The surface this nanobody covers is a patch of helices and loops on its target, an ArgP/LysG family DNA-binding transcriptional regulator from Acinetobacter sp. SwsAc6. All structures and binding effects here are model predictions, not experimental findings.

Target sequence: MYTELFTPSFYTVNIATNADSLATWLLPSIKPCLTQHKIIAHFHVDDQSETHLLMQTGLVNASISAEPRAMQGCIAQPLGEMRYRLVANPEFVNTWFSQGLTREALTHAPAIIYNNKDQLHSNLLLQHFGLSPACYPHHVIPSSSAFAEAIFMGLGFGLVPDHQIEQRLKTGQLIDLMPKLNIEITLYWHHWKQQALALDQLTQHLLQHASENMNGAIK

Starting nanobody: QVQLQESGGGLVQAGGSLRLSCAASGRTSSLVAMGWFRQAPGKEREFVAAIDLKLGSTYDADSVKGRFAISRDNAKNTVYLQMNSLKPEDTAVYYCAAAVKYSSPVTEENYAYWGQGTQVTVSS

Predicted starting complex, target first:
């Protein structure tokens, strides 16, 4: 005898995101909404300057991107700003930056970057020191948690979100190399103008709560 | 090789302000940080604030955050502690300290040089 099974009513959404958002503010921000409305999330990780391009392929329903302009048929709405600090552990600073953060020291001290598309670090060094990536040694570590751990253990210096380092900065376990400079990226939620109810619910929730999880506790 | 001289302590009413100074002399080029600790009667010495002399980062204990500000005079190897909104609980001997290697600024063992201390008394 065939018995009809009760099927749970979950709606699956595909979301493109940068690794740092997924590792820090994103999941806490959306958990209540995913739970309440029975939404399953499939995340696709790429660089924050390019995640919106995954919308074009149909791979994702929405994206978190640094791009402020929506493509045709989409809306892009600001979520808030992620803050970063250029940091190193004390032993790394004693070895490489004992005389300050100089152009000369930066050509020798190993940097850590997320991937070859990581413009945040390269733009910082180009803008403030005139150094292109060819001018300095760098590790490429394409994982938010492994990136941060490599800096904590003294493998190099790099840009880390405030969420991951607040306590270590406070206790001096990490040294802020440019304390007078604010390093922020504005993130935008990209979605189709016409979207399923589950995505509308997620969109409204995210627009209401993302900023407080991104910025409100960090200082 | 480094001598630290505190000044600016004294008696002040609750809610008032004081500015402590610490002048470093001797072989000061080796210093990477300077800071302030305090010791109230019957208590252990505790961290107050520190400043990175090369990079400019500042550090504050939670008990003084928003009320005290550490700063420096780049030309003179002198650091200042501006103390505002003083409370009777801030009554202590305040010590200046200096470090020659980067390490945790809150750990007194990481400081190689110490001043004699200056008394701050906050009356209610």
């Amino acid at each position: 005898m065939y018995t009809e099974l009760f099927t749970p009513s979950f709606y699956t959404v595909n979301i493109a995101t940068n690794a740092d958002s997924l590792a820090t503010w994103l999941l806490p921000s959306i958990k209540p909404c995913l739970t309440q409305h029975k939404i399953i999330a499939h995340f696709h990780v790429d660089d924050q300057s390019e995640t919106h391009l995954l919308m074009q392929t149909g791979l994702v329903n929405a994206s978190i991107s640094a791009e402020p302009r929506a493509m045709q048929g989409c809306i892009a709405q600001p979520l808030g700003e992620m803050r970063y600090r250029l940091v190193a552990n004390p032993e790394f600073v004693n070895t490489w930056f004992s005389q300050g953060l100089t152009r000369e020291a930066l050509t020798h001290a190993p940097a850590i970057i997320y991937n070859n598309k990581d413009q945040l670090h390269s733009n910082l060094l180009l803008q403030h020191f005139g150094l292109s990536p060819a001018c300095y040694p760098h590790h490429v570590i394409p994982s938010s948690s492994a990136f941060a751990e490599a800096i904590f253990m003294g493998l190099g210096f790099g840009l880390v979100p405030d969420h991951q380092i607040e306590q270590r900065l406070k206790t001096g376990q990490l040294i802020d190399l440019m304390p007078k400079l604010n390093i922020e990226i504005t993130l935008y939620w990209h979605h189709w103008k016409q979207q399923a109810l589950a995505l509308d619910q997620l969109t409204q929730h995210l627009l209401q709560h993302a900023s407080e999880n991104m910025n409100g506790a960090i200082k | 090789q480094v001598q630290l001289q505190e000044s600016g302590g004294g008696l002040v009413q609750a809610g008032g302000s004081l500015r402590l100074s610490c002048a470093a002399s001797g072989r000061t080029s080796s210093l990477v940080a300077m800071g302030w600790f305090r010791q109230a009667p019957g208590k252990e010495r505790e961290f107050v604030a520190a400043i990175d002399l090369k990079l400019g980062s500042t550090y504050d204990a939670d008990s003084v955050k928003g009320r005290f500000a550490i700063s420096r005079d780049n030309a003179k190897n002198t650091v200042y502690l501006q103390m505002n909104s003083l409370k009777p609980e801030d009554t202590a001997v305040y010590y200046c300290a200096a470090a020659v290697k980067y390490s945790s600024p809150v750990t007194e063992e990481n400081y190689a040089y110490w001043g004699q201390g200056t008394q701050v008394t906050v009356s209610s």

Numbering is sequential along each chain. Mutations are always in the binder, and each mutant is compared with the parent sequence, the best design so far.

## Mutant 1

Binder Ser57 hydrogen-bonds to the target's Asp176 backbone and packs against Pro179, while Tyr59 grazes the target around Gly172. What do p.Ser57Val and p.Tyr59Pro do in CDR2?

Result: The mutant scores below the parent sequence and has no reliable pose. Valine lacks serine's hydroxyl, and proline may distort the backbone.

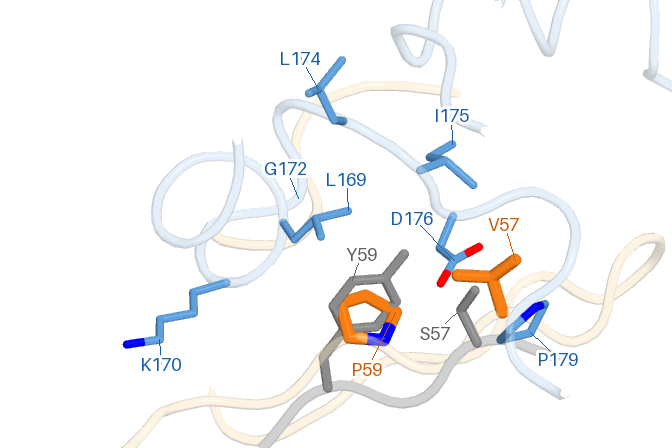
p.Ser57Val and p.Tyr59Pro near target Gly172, Asp176 and Pro179, with old side chains gray, new ones orange and target residues blue. Each close-up shows one of several predicted models, with close polar atoms joined by dashes; the text counts only contacts that most of the models share.

## Mutant 2

Binder Lys54 brushes target Ser98 to Gly100, and Ser104 hydrogen-bonds to the target's Thr171 backbone. How do p.Lys54Gln and p.Ser104Gly fare?

Result: They are predicted to impair binding, leaving the placement uncertain. Glycine may cost that hydrogen bond and loosen CDR3.

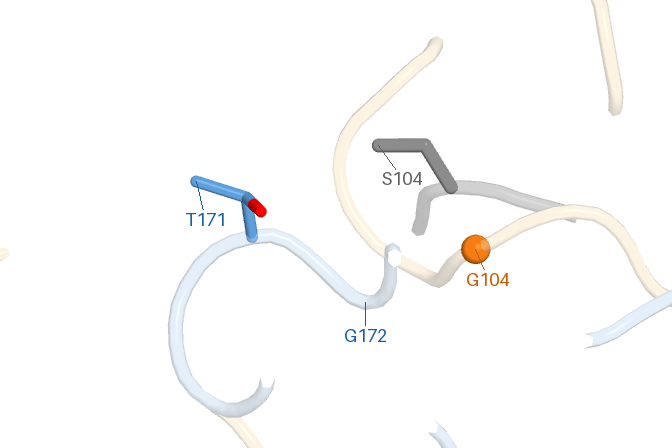
p.Ser104Gly, overlaid on the parent's pose, with target Thr171 and Gly172.

## Mutant 3

Like Tyr59, binder Ser103 makes only glancing contact, in its case with target Pro90 and Gly172. What follows from p.Tyr59Gly and p.Ser103Arg?

Result: The pair is predicted to destabilize the complex, and no dependable pose emerges. Lost aromatic surface or a crowding arginine could be responsible.

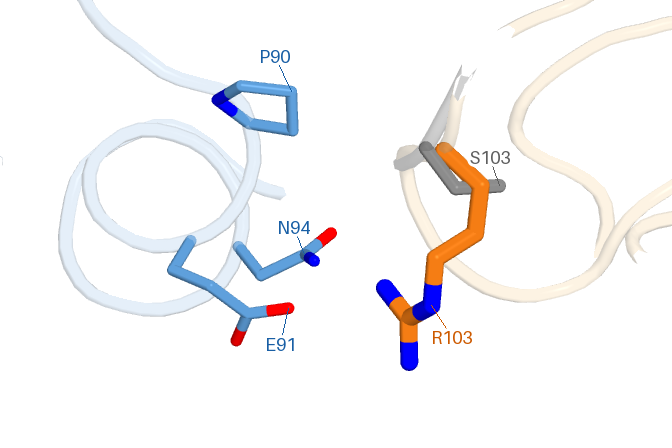
p.Ser103Arg, overlaid on the parent's pose, with target Pro90, Glu91 and Asn94.

## Mutant 4

What if the same lightly touching positions receive p.Tyr59Arg and p.Ser103Arg?

Result: This mutant also scores below the parent, without a trustworthy pose. Arg103 is a shared suspect, though Arg59 might also be repelled by target Lys170.

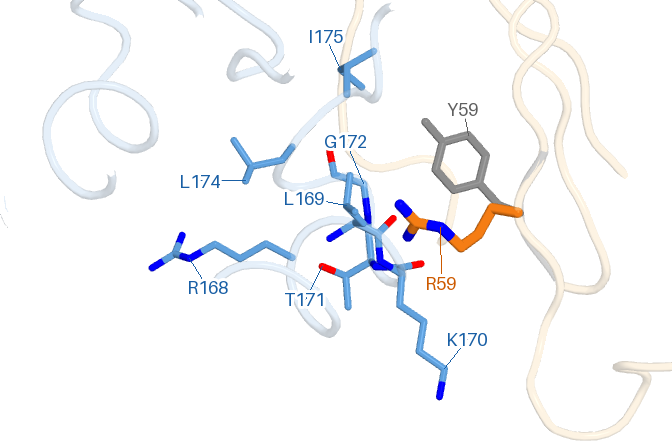
p.Tyr59Arg, overlaid on the parent's pose, with target Arg168, Lys170 and Gly172.

## Mutant 5

Binder Lys54 skims the target's Ser98 loop, and binder Ala99 has no steady target contact. What is the effect of p.Lys54Arg with p.Ala99Leu?

Result: The pair is predicted to improve binding greatly and is carried forward. Arg54 hydrogen-bonds to the target's Ser98 backbone, and binder Leu55 gains packing on target Pro179, although Ser57 loses its hydrogen bond. Arginine's several donor groups may suit exposed backbone carbonyls. Leu99 makes no steady contact but could help shape CDR3.

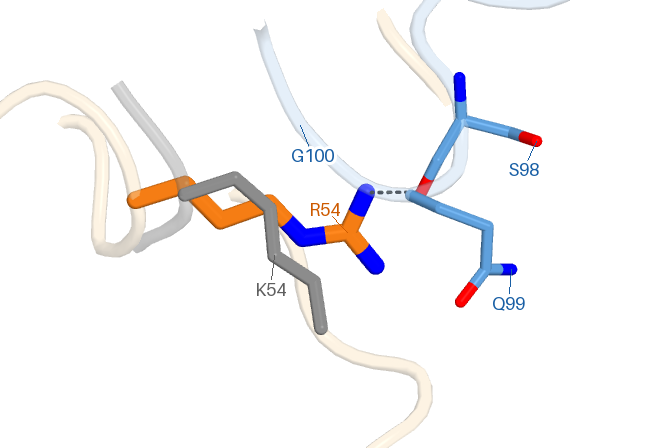
p.Lys54Arg beside target Ser98, Gln99 and Gly100.

## Mutant 6

Binder Leu55 rests on target Leu177 and Pro179, while Ala33 in CDR1 has no steady contact. How does the complex respond to p.Ala33Gly and p.Leu55Phe?

Result: The mutant scores above the parent and replaces it. Phe55 keeps both contacts and adds target Val93, Gly100, Leu101 and Ile175. Its ring probably fills this hydrophobic patch better, though an indirect contribution from Gly33 remains possible.

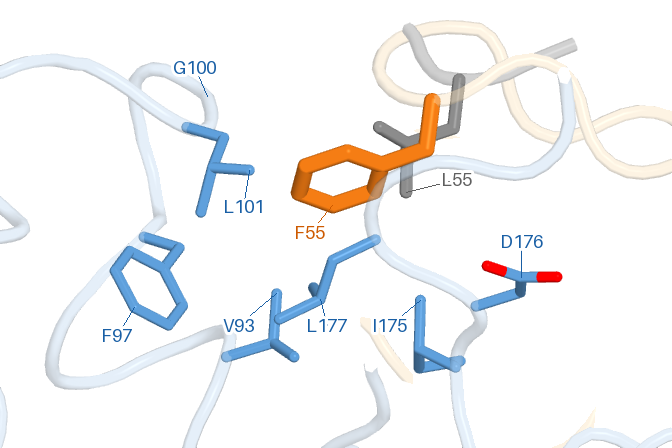
p.Leu55Phe among target Val93, Leu101, Ile175 and Leu177.

## Mutant 7

Binder Ser57 now only grazes target Asp176 and Pro179, and Tyr59 packs against target Gly172. What comes of p.Ser57Glu and p.Tyr59Ile?

Result: They are predicted to destabilize the complex severely. Glu57 forms a salt bridge with target Arg85 and packs on Asp176 and Pro179, but repulsion from Asp176 may outweigh those gains. Ile59 contacts target Lys170 instead of Gly172.

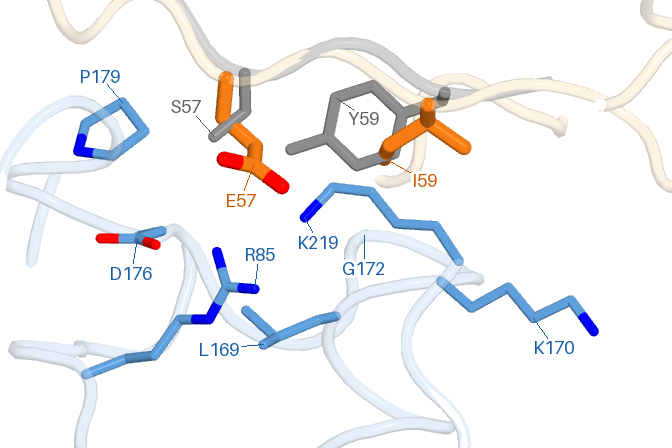
p.Ser57Glu and p.Tyr59Ile with target Arg85, Lys170, Gly172 and Asp176.

## Mutant 8

Two binder serines sit lightly on the target, Ser57 by Asp176 and Ser103 by Pro90. What happens with p.Ser57Phe and p.Ser103Tyr?

Result: The mutant scores far below the parent and cannot be placed confidently. One or both sites may lack room for a ring.

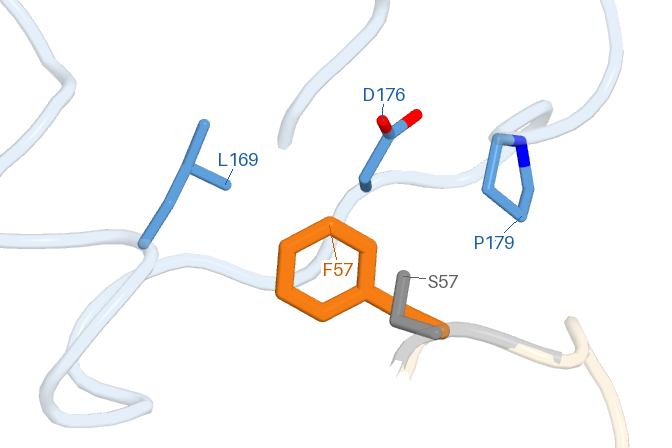
p.Ser57Phe near target Leu169, Asp176 and Pro179.

## Mutant 9

Binder Phe55 covers the target's hydrophobic patch, and Tyr59 lies on target Gly172. How do p.Phe55Leu and p.Tyr59Val compare?

Result: Predicted binding is badly impaired, with no reliable pose. Both smaller side chains probably give up packing.

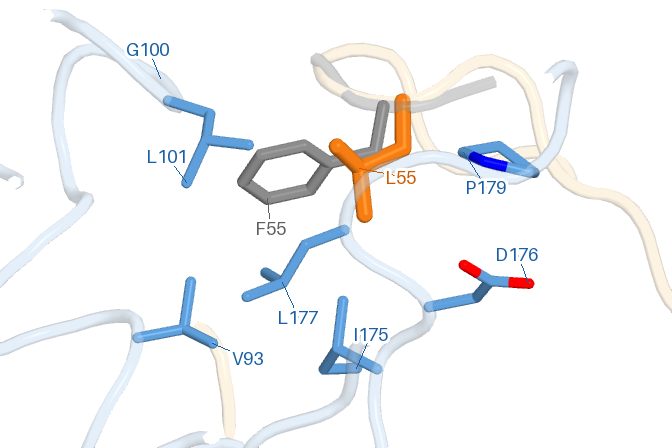
p.Phe55Leu, overlaid on the parent's pose, with target Val93, Ile175 and Leu177.

## Mutant 10

Binder Tyr102 packs against target Pro90, Val93, Asn94 and Ile175, and its backbone hydrogen-bonds to Asn94. Binder Pro105 lies on target Gly172. What do p.Tyr102Val and p.Pro105Phe bring?

Result: Strong destabilization is predicted, and the pose is uncertain. Valine probably cannot span the tyrosine's contacts, and losing proline may reshape CDR3.

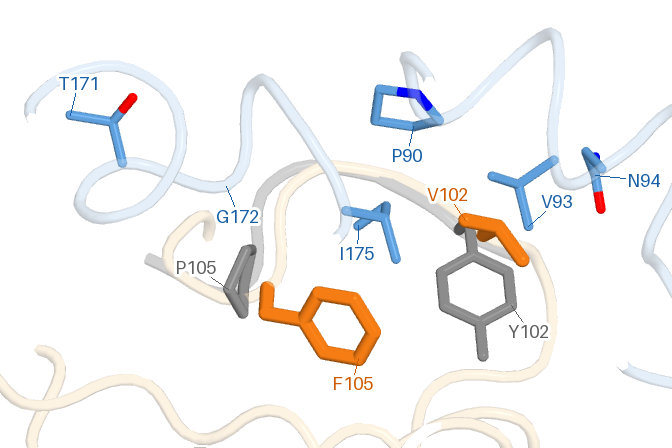
p.Tyr102Val and p.Pro105Phe with target Pro90, Val93, Asn94 and Gly172.

## Mutant 11

Binder Arg54 now just brushes target Ser98, next to Phe55 on the hydrophobic patch. What if p.Arg54Lys and p.Phe55Leu restore the starting residues?

Result: The mutant falls far below the parent and lacks a dependable pose. Binder Gly33 and Leu99 remain, so they seem insufficient without the arginine and phenylalanine.

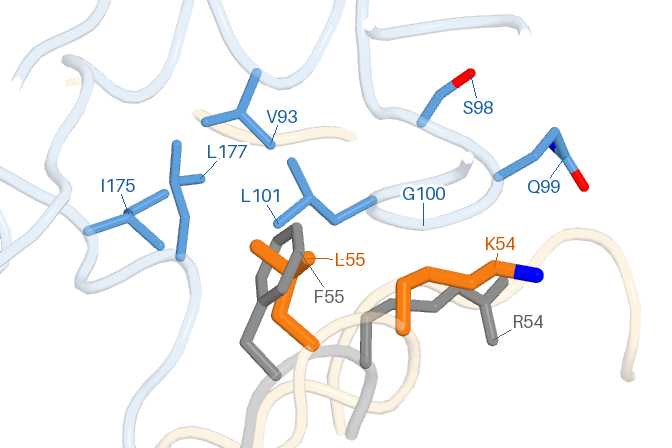
p.Arg54Lys and p.Phe55Leu with target Ser98, Gln99, Ile175 and Leu177.

## Mutant 12

Binder Asp52 grazes target Ile175, one of the residues beneath Phe55. How does p.Asp52Asn fare alongside p.Phe55Leu?

Result: The pair is predicted to impair binding sharply. Asn52 still only grazes Ile175, and Leu55 merely skims the patch, although binder Val106 gains packing on target Thr171. The looser fit at 55 is the likelier cause.

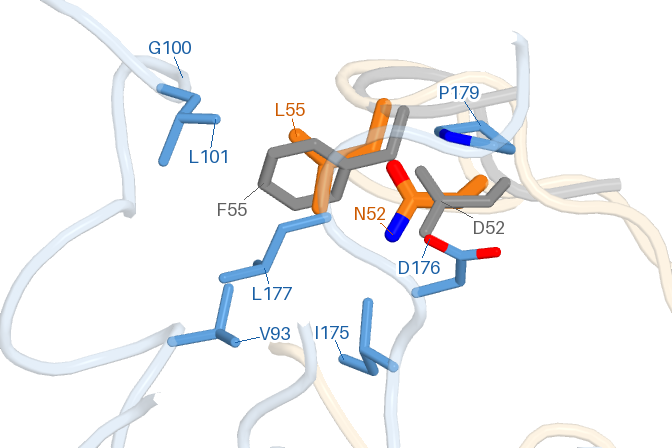
p.Asp52Asn and p.Phe55Leu with target Val93, Leu101, Ile175 and Leu177.

## Mutant 13

With binder Arg54 brushing target Ser98 and Tyr59 packed on target Gly172, what do p.Arg54Ser and p.Tyr59Phe change?

Result: The mutant scores far below the parent. Ser54 has faint contact with target Ser98 and Gly100, while Phe59 leaves Gly172 and only grazes target Leu169. Arginine's reach or tyrosine's hydroxyl may matter, but these small contact changes do not fully explain the drop.

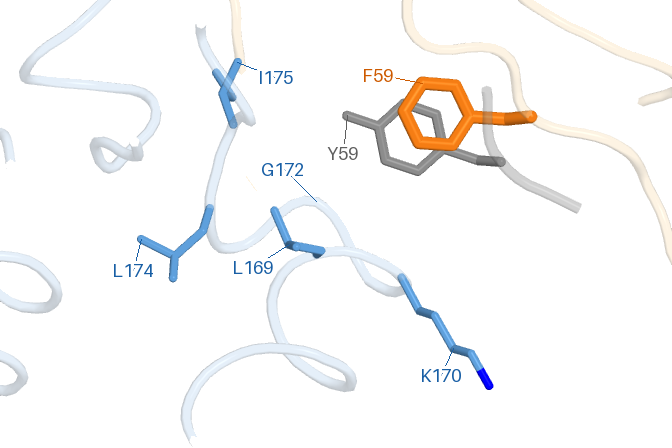
p.Tyr59Phe near target Leu169, Gly172 and Leu174.

## Mutant 14

Binder Phe55 and Tyr102 both pack against target Val93 and Ile175. What is the effect of p.Phe55Arg and p.Tyr102Asn?

Result: They are predicted to destabilize the complex greatly, and no confident placement is found. Polar side chains probably make poor partners for this nonpolar surface.

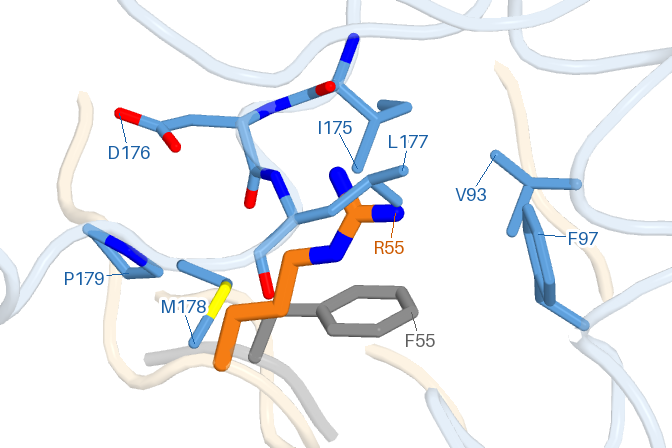
p.Phe55Arg, overlaid on the parent's pose, with target Val93, Ile175 and Leu177.

## Mutant 15

Binder Asp52 has slight contact with target Ile175, and Thr107 has no steady target contact. What follows from p.Asp52Tyr and p.Thr107Arg?

Result: The mutations are predicted to improve binding, and this becomes the parent sequence. Tyr52 packs on Ile175, while binder Arg54 now packs on target Gln99 and hydrogen-bonds to its backbone and side chain. A ring plausibly suits isoleucine better than a carboxylate does. Arg107 makes no steady contact, so its share is unclear.

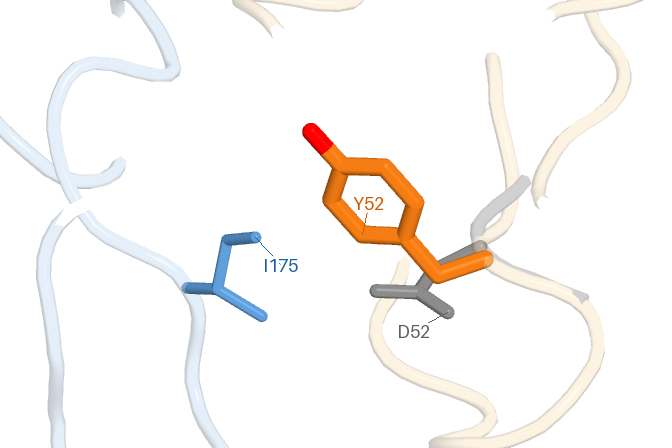
p.Asp52Tyr beside target Ile175.

## Mutant 16

In this parent, binder Ser57 hydrogen-bonds to the target's Asp176 backbone and packs on Asp176 and Pro179. Binder Val106 rests on target Thr171. How do p.Ser57Asn and p.Val106Tyr fare?

Result: The mutant scores about level with the parent, which is retained. Asn57 keeps the hydrogen bond, and Tyr106 packs on Thr171 while bonding to the target's Lys170 backbone. However, Arg54 loses its bond to the target's Gln99 backbone, and Tyr59 stops packing on target Leu169 and Gly172. Gains and losses may cancel.

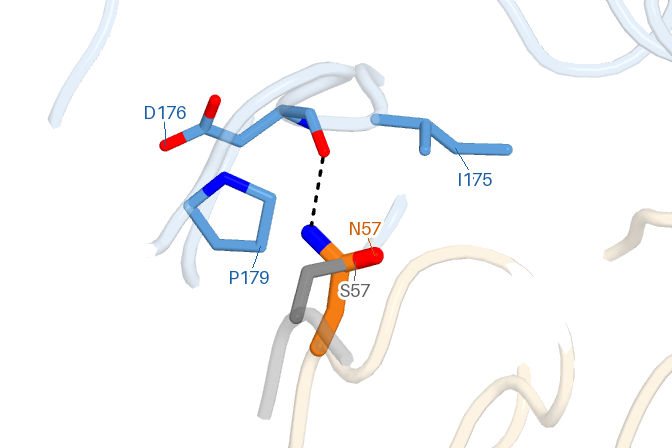
p.Ser57Asn near target Ile175, Asp176 and Pro179.

## What the predictions favor

The best design is mutant 15, which scores far above the start and has a confidently predicted interface. It carries p.Ala33Gly, p.Asp52Tyr, p.Lys54Arg, p.Leu55Phe, p.Ala99Leu and p.Thr107Arg.

Final nanobody: QVQLQESGGGLVQAGGSLRLSCAASGRTSSLVGMGWFRQAPGKEREFVAAIYLRFGSTYDADSVKGRFAISRDNAKNTVYLQMNSLKPEDTAVYYCAALVKYSSPVREENYAYWGQGTQVTVSS

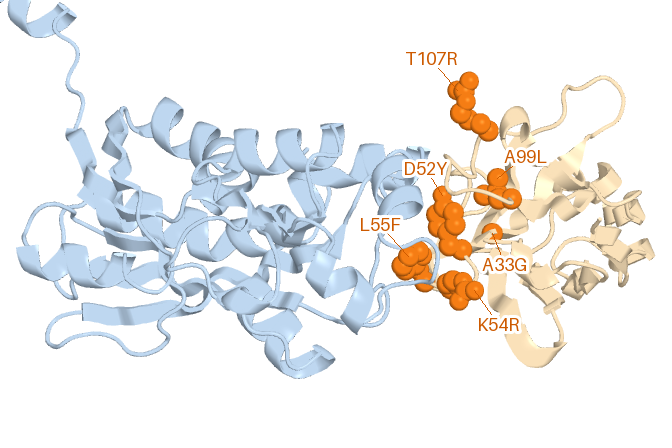
The final complex, with the target pale blue, the binder pale orange and side chains that differ from the start as orange spheres.

Because mutations come in pairs, individual preferences are inferences. The predictions favor aromatic residues over the target's nonpolar surface: binder Phe55 on Val93, Gly100 and Leu177, Tyr52 on Ile175, and Tyr102 across Pro90, Val93, Asn94 and Ile175. Binder Tyr59 packs on target Leu169 and Gly172 and hydrogen-bonds to the Leu174 backbone, and every mutant replacing it scores lower.

Around these rings, the models favor hydrogen-bond donors: a long arginine at binder 54 for target Gln99, serine or possibly asparagine at 57 for the target's Asp176 backbone, and serine at 104 for its Thr171 backbone. Binder Val106 packs on target Thr171, and framework Asp62 forms a salt bridge with target Lys170.

The predictions argue against replacing the rings at binder 55, 59 and 102, placing a negative charge beside target Asp176, or putting bulky side chains at binder 103 or a ring at 57.